Student: The target is the chemotaxis protein CheW from Lacrimispora indolis: MEERMSSTNELQVLVTGVAGNTFGINIAKIQELAWYQDVQRIPHSNPCIEGTVHLRGEAFTVVDLAKYLDLPASKDPEHDLLIIMGFKQMGMAFHVHQADAISRISWETIEKPDSELYGDKDNIVIGIAKADDRVITLIDLEWIMHEIAAVLSAEAQTSETADNYGNSNRESSFIGQVLCCE
The starting design is a 65-residue minibinder: MSFEERVARLERKLEYMPKLLPFWLVYKRARRTGSEEDAEKARRMYANMTPELKANLAEIMRVNQ

Here is the predicted structure of the unmutated complex.
């Protein structure tokens, strides 16, 4: 009987926190971690979109995960973090309130969620795991990324208001720029 | 970069980012405000870092520009 490698039998997740709730993110999908305070804030009609962050010359749209999940805003944003997700010519940074550790979770121990805690956003919940007497909600940030990208694309089509110039800042259509594929 | 290399890099960041945050806050404030007092404080904090912390800071600064 051949032993299987641990990566084939287990999921490795970043254990992260938002408003006192514990989430797990598949580490294979994470490109980078950054401090939240580097965000260039840009007003947007969608309340989940906070602005951009630039990492190694690339711009990433910043998504407020607390707002997306209808959870309270951070009390101390200076200590907050960004989880950087990149996938093909599309990238987003997810604003979270803390990041703790990388944990290994056996696929066999993952339970189906039986709560509608997040309403119509239950589609992002992969499952529930328990580690060190904590409940970890496993969520699919890639699903959220595609949902927000579709919303941003639709808004860019209807919001051609490039004529709205500010004297100190030009904050037009960053959404279209971030979503453009080359 | 391999998956294993990326995981190791992220684990290192999780260990060192909290240790470096106090420096980072002073550094960013100095750059935002032009304060010489904060610039001097950041330089003192940097000088007191171990070589290991300085190496990790350099890596983080390359990413967080």
């Amino acid at each position: 009987m051949e032993e299987r490698m641990s990566s084939t039998n287990e999921l490795q997740v970043l254990v992260t926190g938002v408003a006192g709730n514990t989430f797990g993110i598949n580490i294979a999908k994470i490109q980078e971690l950054a401090w939240y305070q580097d965000v260039q804030r840009i007003p947007h009609s969608n309340p989940c979109i906070e602005g951009t962050v630039h990492l190694r010359g690339e711009a990433f749209t910043v998504v407020d995960l607390a707002k997306y999940l209808d959870l309270p805003a951070s009390k101390d944003p200076e200590h907050d973090l960004l989880i950087i997700m990149g996938f093909k010519q599309m990238g987003m940074a997810f604003h979270v309130h803390q990041a703790d550790a990388i944990s290994r979770i056996s696929w066999e121990t993952i339970e189906k969620p039986d709560s509608e805690l997040y309403g119509d956003k239950d589609n992002i919940v992969i499952g529930i795991a328990k580690a060190d007497d904590r409940v970890i909600t496993l969520i699919d940030l890639e699903w959220i990324m595609h949902e927000i990208a579709a919303v941003l694309s639709a808004e860019a089509q209807t919001s051609e208001t490039a004529d709205n110039y500010g004297n100190s800042n030009r904050e037009s259509s960053f959404i279209g720029q971030v979503l453009c594929c080359e | 970069m391999s998956f294993e290399e990326r995981v190791a890099r992220l684990e290192r960041k999780l260990e060192y980012m909290p240790k470096l945050l106090p420096f980072w806050l002073v550094y960013k404030r100095a750059r935002r405000t032009g304060s010489e007092e904060d610039a001097e404080k950041a330089r003192r904090m940097y000088a007191n870092m171990t070589p290991e912390l300085k190496a990790n800071l350099a890596e983080i600064m390359r990413v967080n520009q």
Where do they meet?

Tutor: The binder's first helix lies across a largely hydrophobic surface formed by the target's Ile27, Leu33, Trp35 and Ile102, with acidic Glu32 and Asp38 alongside. Its third helix also reaches target Trp35. All structures and binding outcomes here are computed, not measured. Each candidate modifies the best design so far, the template.

Student: Good or bad for binding: lysine 13 to histidine with methionine 17 to tryptophan?

Tutor: Bad, as predicted, so the template stays. In the first helix, position 13 loses its salt bridge to target Glu32 and its hydrogen bond to the Leu33 backbone. Binder Trp17 adds contact with target Leu81. Either substitution could be responsible.

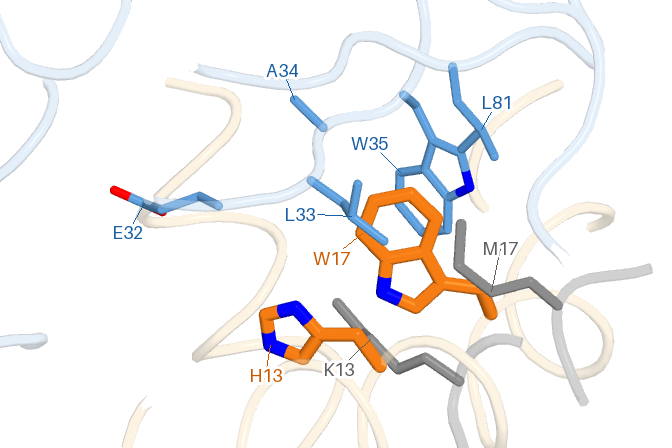
Lysine 13 to histidine and methionine 17 to tryptophan near Glu32, Trp35 and Leu81, with old side chains gray, new ones orange and target residues blue. Here and below, any dashes link polar atoms that lie close in one sampled model; a bond that most other predictions lack is treated as absent in the text.

Student: How does proline 18 to tyrosine, with alanine 39 to lysine, change affinity?

Tutor: It is predicted to rise, and both enter the template. Unlike proline, Tyr18 hydrogen-bonds to the backbone of target Ala99, and removing proline may also steady the first helix. Position 39, in the second helix, makes no lasting contact either way, though neither substitution is tested alone.

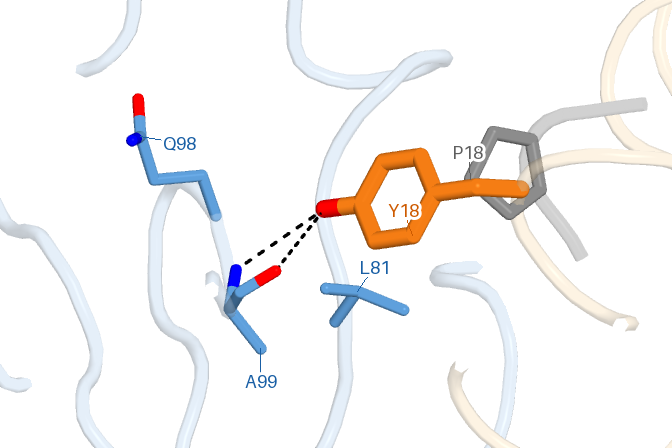
Proline 18 to tyrosine near target Leu81, Gln98 and Ala99.

Student: Is binding enhanced by leucine 25 to isoleucine?

Tutor: No, predicted binding is essentially unaltered, so leucine stays. Both of these similar side chains rest against target Glu78 and His79.

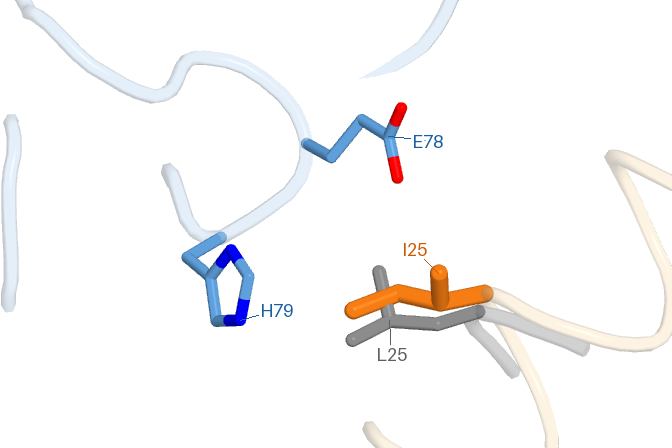
Leucine 25 to isoleucine beside target Glu78 and His79.

Student: Is lysine 13 to leucine a gain or a loss?

Tutor: A predicted gain, and it joins the template. Leucine only grazes target Glu32, giving up lysine's salt bridge and hydrogen bond. Elsewhere, binder Phe3 and Trp24 pick up target Gln12 and Gln37, respectively, but the local contacts don't explain the improvement.

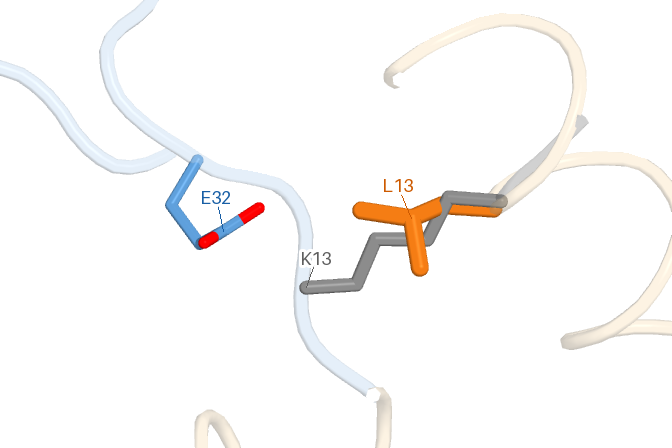
Lysine 13 to leucine beside target Glu32.

Student: Good or bad: glutamate 40 to lysine with glutamine 65 to asparagine?

Tutor: Neither, by prediction, and the template stands. Position 40 has no stable target contact with either charge. The binder's last residue keeps a backbone-to-backbone hydrogen bond with target Arg56, which presumably depends little on this side-chain shortening.

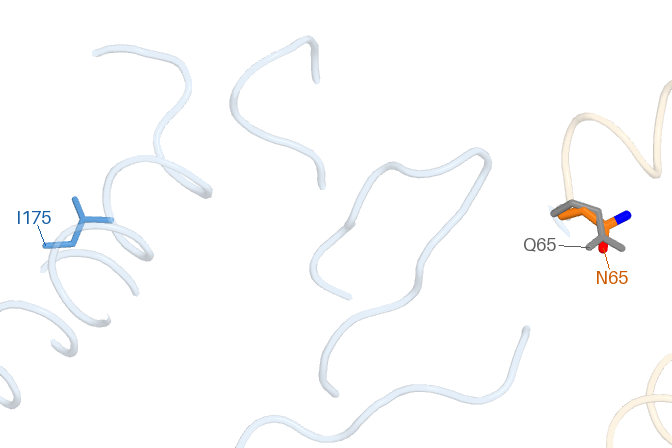
Glutamine 65 to asparagine near target Ile175.

Student: What happens to affinity with methionine 17 to tryptophan and leucine 21 to methionine?

Tutor: It is expected to fall sharply, so neither is kept. Position 21 still touches target Trp35 and His79. Binder Trp17 reaches target Leu81 while binder Tyr18 loses it, suggesting that the bulky ring crowds its neighbour.

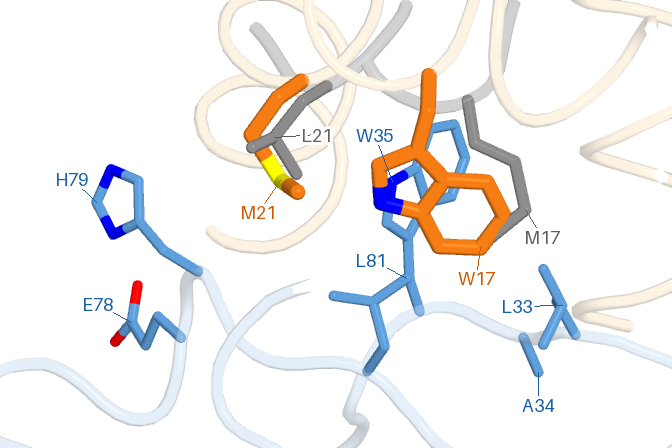
Methionine 17 to tryptophan and leucine 21 to methionine near target Trp35, His79 and Leu81.

Student: Does arginine 31 to aspartate, with glutamine 65 to isoleucine, enhance binding?

Tutor: Yes, modelled binding is enhanced, and this candidate becomes the template. Position 31, late in the first helix, lets go of target Phe174, and Ile65 merely brushes target Arg56, without the backbone hydrogen bond. These losses leave the gain unexplained.

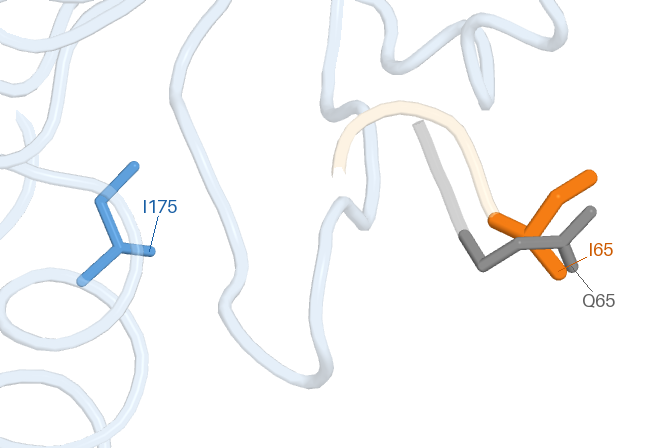
Glutamine 65 to isoleucine near target Ile175.

Student: Gain or loss: glutamate 4 to tryptophan with arginine 9 to lysine?

Tutor: A large predicted loss, so both are dropped. Near the binder's start, Trp4 newly meets target Gln12, but Lys9 fails to keep arginine's salt bridge with target Glu32. Arginine's longer reach may matter, although tryptophan could share the blame.

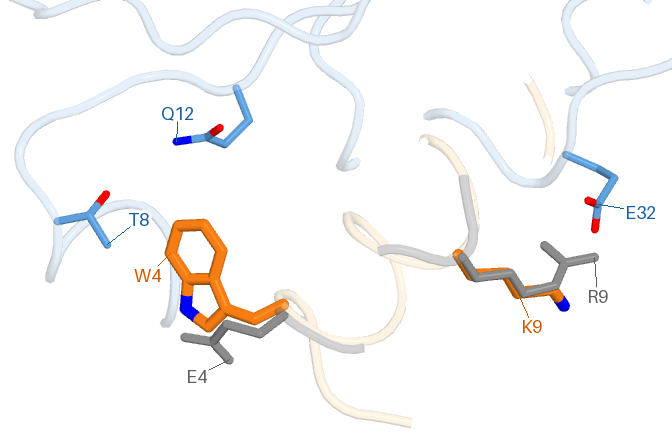
Glutamate 4 to tryptophan and arginine 9 to lysine near target Gln12 and Glu32.

Student: Is phenylalanine 3 to isoleucine, with asparagine 64 to leucine, good or bad?

Tutor: Bad for computed binding, and the template stays. Position 3 still contacts target Ile27 and Ala28. In the third helix, Leu64 loses asparagine's hydrogen bonds to target Gln37 and the Trp35 backbone, a plausible cost of removing the amide.

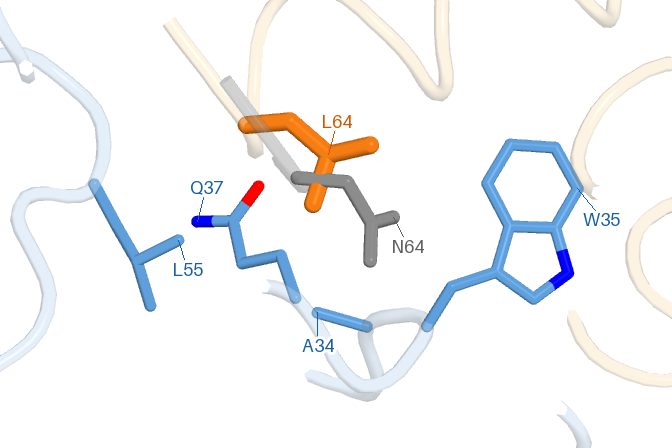
Asparagine 64 to leucine near target Ala34, Trp35 and Gln37.

Student: How does methionine 17 to asparagine, with arginine 62 to tyrosine, change affinity?

Tutor: Predicted affinity drops steeply, and neither carries forward. Asn17 hydrogen-bonds to target Trp35 but abandons Leu33 and Ala34, probably being too short and polar to cover them. Binder Tyr62 sits more firmly against target Arg56 than arginine does, but its separate effect is unknown.

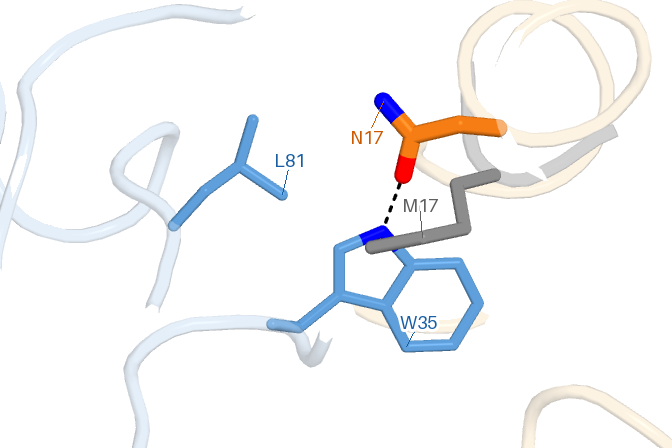
Methionine 17 to asparagine near target Trp35 and Leu81.

Student: Is binding enhanced by valine 7 to histidine with tryptophan 24 to aspartate?

Tutor: No, it is predicted to be greatly diminished, so the template holds. His7 touches more of the target than valine and hydrogen-bonds to its Gln12. Asp24 hydrogen-bonds to target Gln37, but replaces a broad ring against target Trp35 and brings negative charge near Asp38, which may repel it.

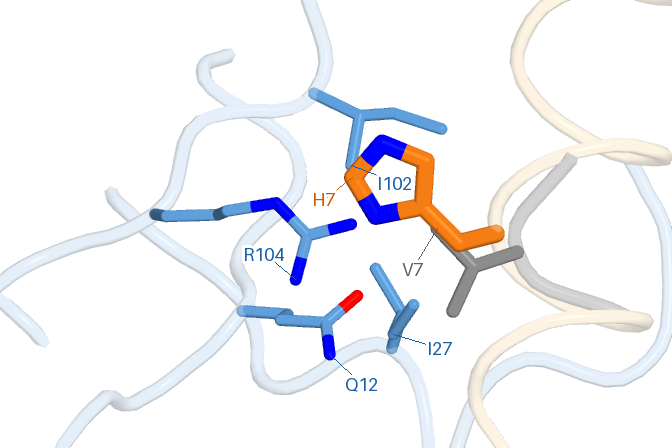
Valine 7 to histidine among target Gln12, Ile27, Ile102 and Arg104.

Student: Is arginine 62 to lysine, with isoleucine 65 to leucine, a gain or a loss?

Tutor: Seemingly a wash in the predictions, so neither is adopted. Either basic residue only skims target Arg56. Leu65 restores the backbone hydrogen bond to that arginine and meets target Ile175, without evident benefit.

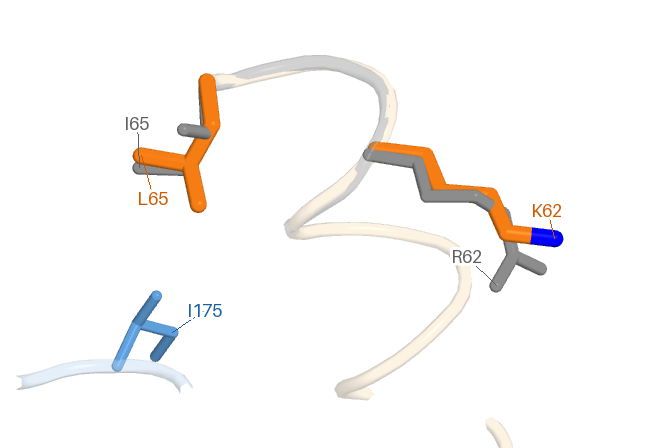
Arginine 62 to lysine and isoleucine 65 to leucine, with target Ile175.

Student: Good or bad: glutamate 11 to isoleucine with valine 63 to tyrosine?

Tutor: Very bad for predicted binding, and both are discarded. Position 11 remains against target Ile102, while Tyr63 keeps target Glu32 and adds Arg56. Binder Leu10 loses target Leu33, so perhaps the helices sit less snugly.

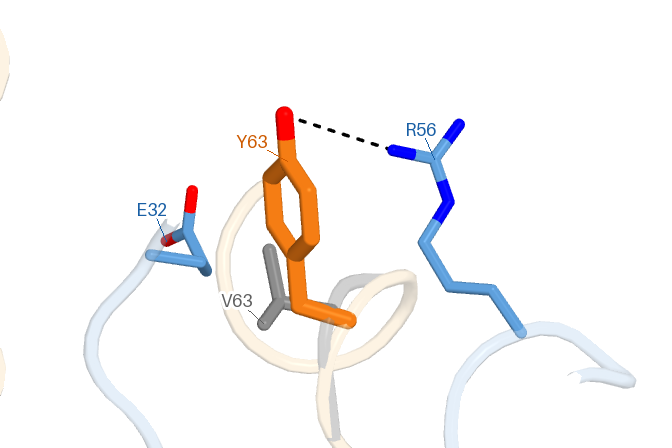
Valine 63 to tyrosine beside target Glu32 and Arg56.

Student: How does affinity respond to leucine 13 to histidine with leucine 25 to threonine?

Tutor: Computed affinity is far lower, so both leucines stay. His13 hydrogen-bonds to the backbone of target Leu33, and Thr25 trades packing against target Glu78 and His79 for a hydrogen bond to Gln37. The new bonds may not repay the cost of stripping water from polar groups.

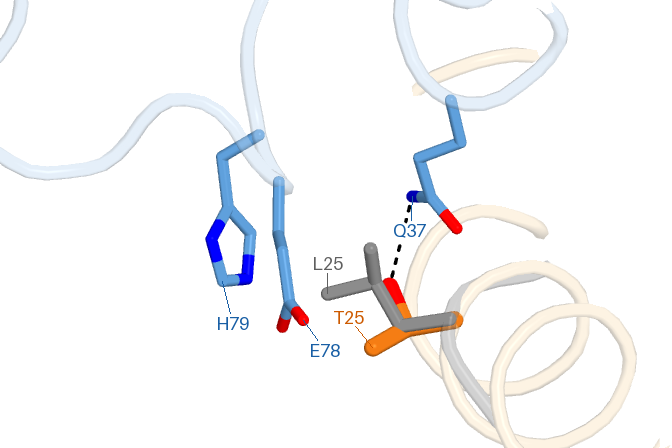
Leucine 25 to threonine near target Gln37, Glu78 and His79.

Student: Does glutamate 4 to aspartate, with leucine 20 to tyrosine, enhance binding?

Tutor: No, modelled binding is much diminished, and the template is unchanged. Neither acid at position 4 holds a target contact, and Tyr20, like leucine, lies against target Trp35. The contacts offer no clear cause.

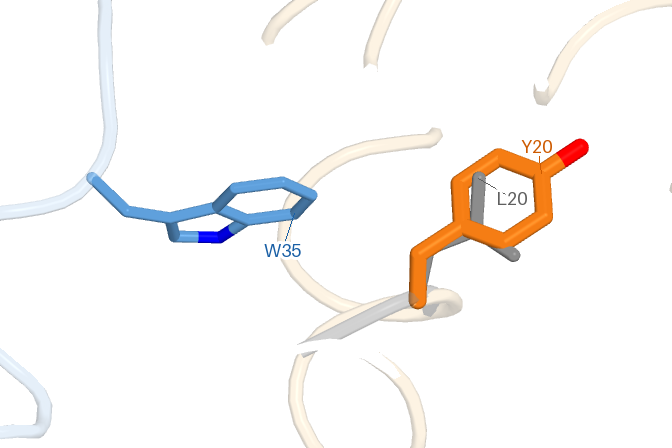
Leucine 20 to tyrosine beside target Trp35.

Student: Is glutamate 11 to leucine a gain or a loss?

Tutor: A predicted loss, so glutamate stays. Both touch target Ile102. Glutamate's charge may suit nearby target Arg104, which would also fit the isoleucine candidate, though no salt bridge is evident.

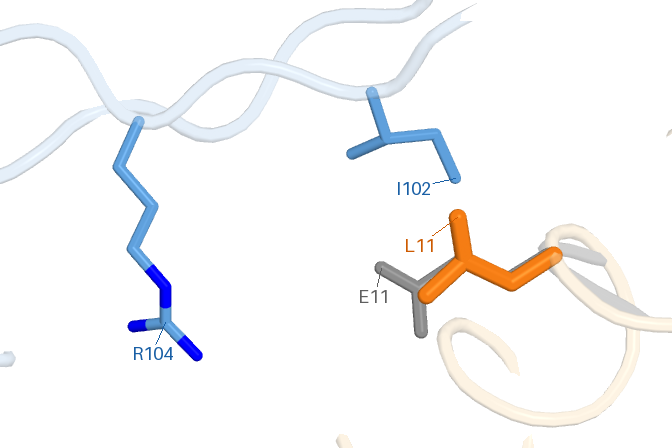
Glutamate 11 to leucine near target Ile102 and Arg104.

Student: Which design comes out best overall?

Tutor: The one carrying Leu13, Tyr18, Asp31, Lys39 and Ile65: MSFEERVARLERLLEYMYKLLPFWLVYKRADRTGSEEDKEKARRMYANMTPELKANLAEIMRVNI
It is predicted to bind far better than the start, with a confidently modelled interface.

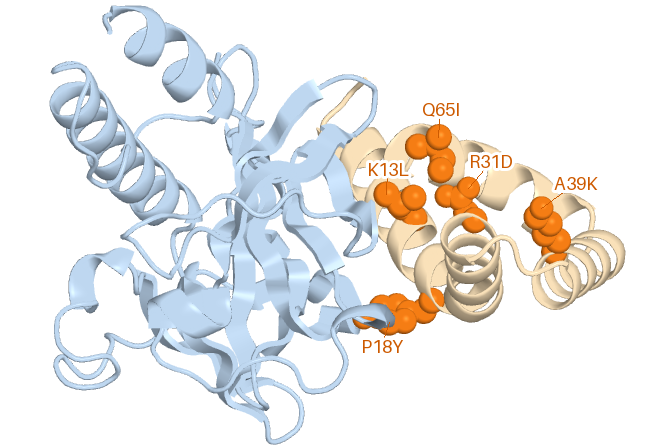
The final complex, with the target pale blue, the binder pale orange and substituted side chains as orange spheres.

Student: What does this target want from a binder?

Tutor: The predictions favor a hydrophobic face, with binder Leu10 and Leu14 over target Leu33, binder Met17, Leu20, Leu21, Trp24 and Ile60 around target Trp35, and leucine or isoleucine at 25. Polar contacts border it: binder Arg9 and Lys28 pair with target Glu32 and Asp38, while binder Tyr18 and Asn64 hydrogen-bond to the target's backbone.

Single substitutions support leucine over lysine at 13 and glutamate over leucine at 11. Paired ones argue, less certainly, against tryptophan or asparagine at 17, aspartate at 24, threonine at 25, tyrosine at 20 or 63, and replacing the binder's Arg9 or Asn64. Extra contacts alone do not reliably improve predicted binding.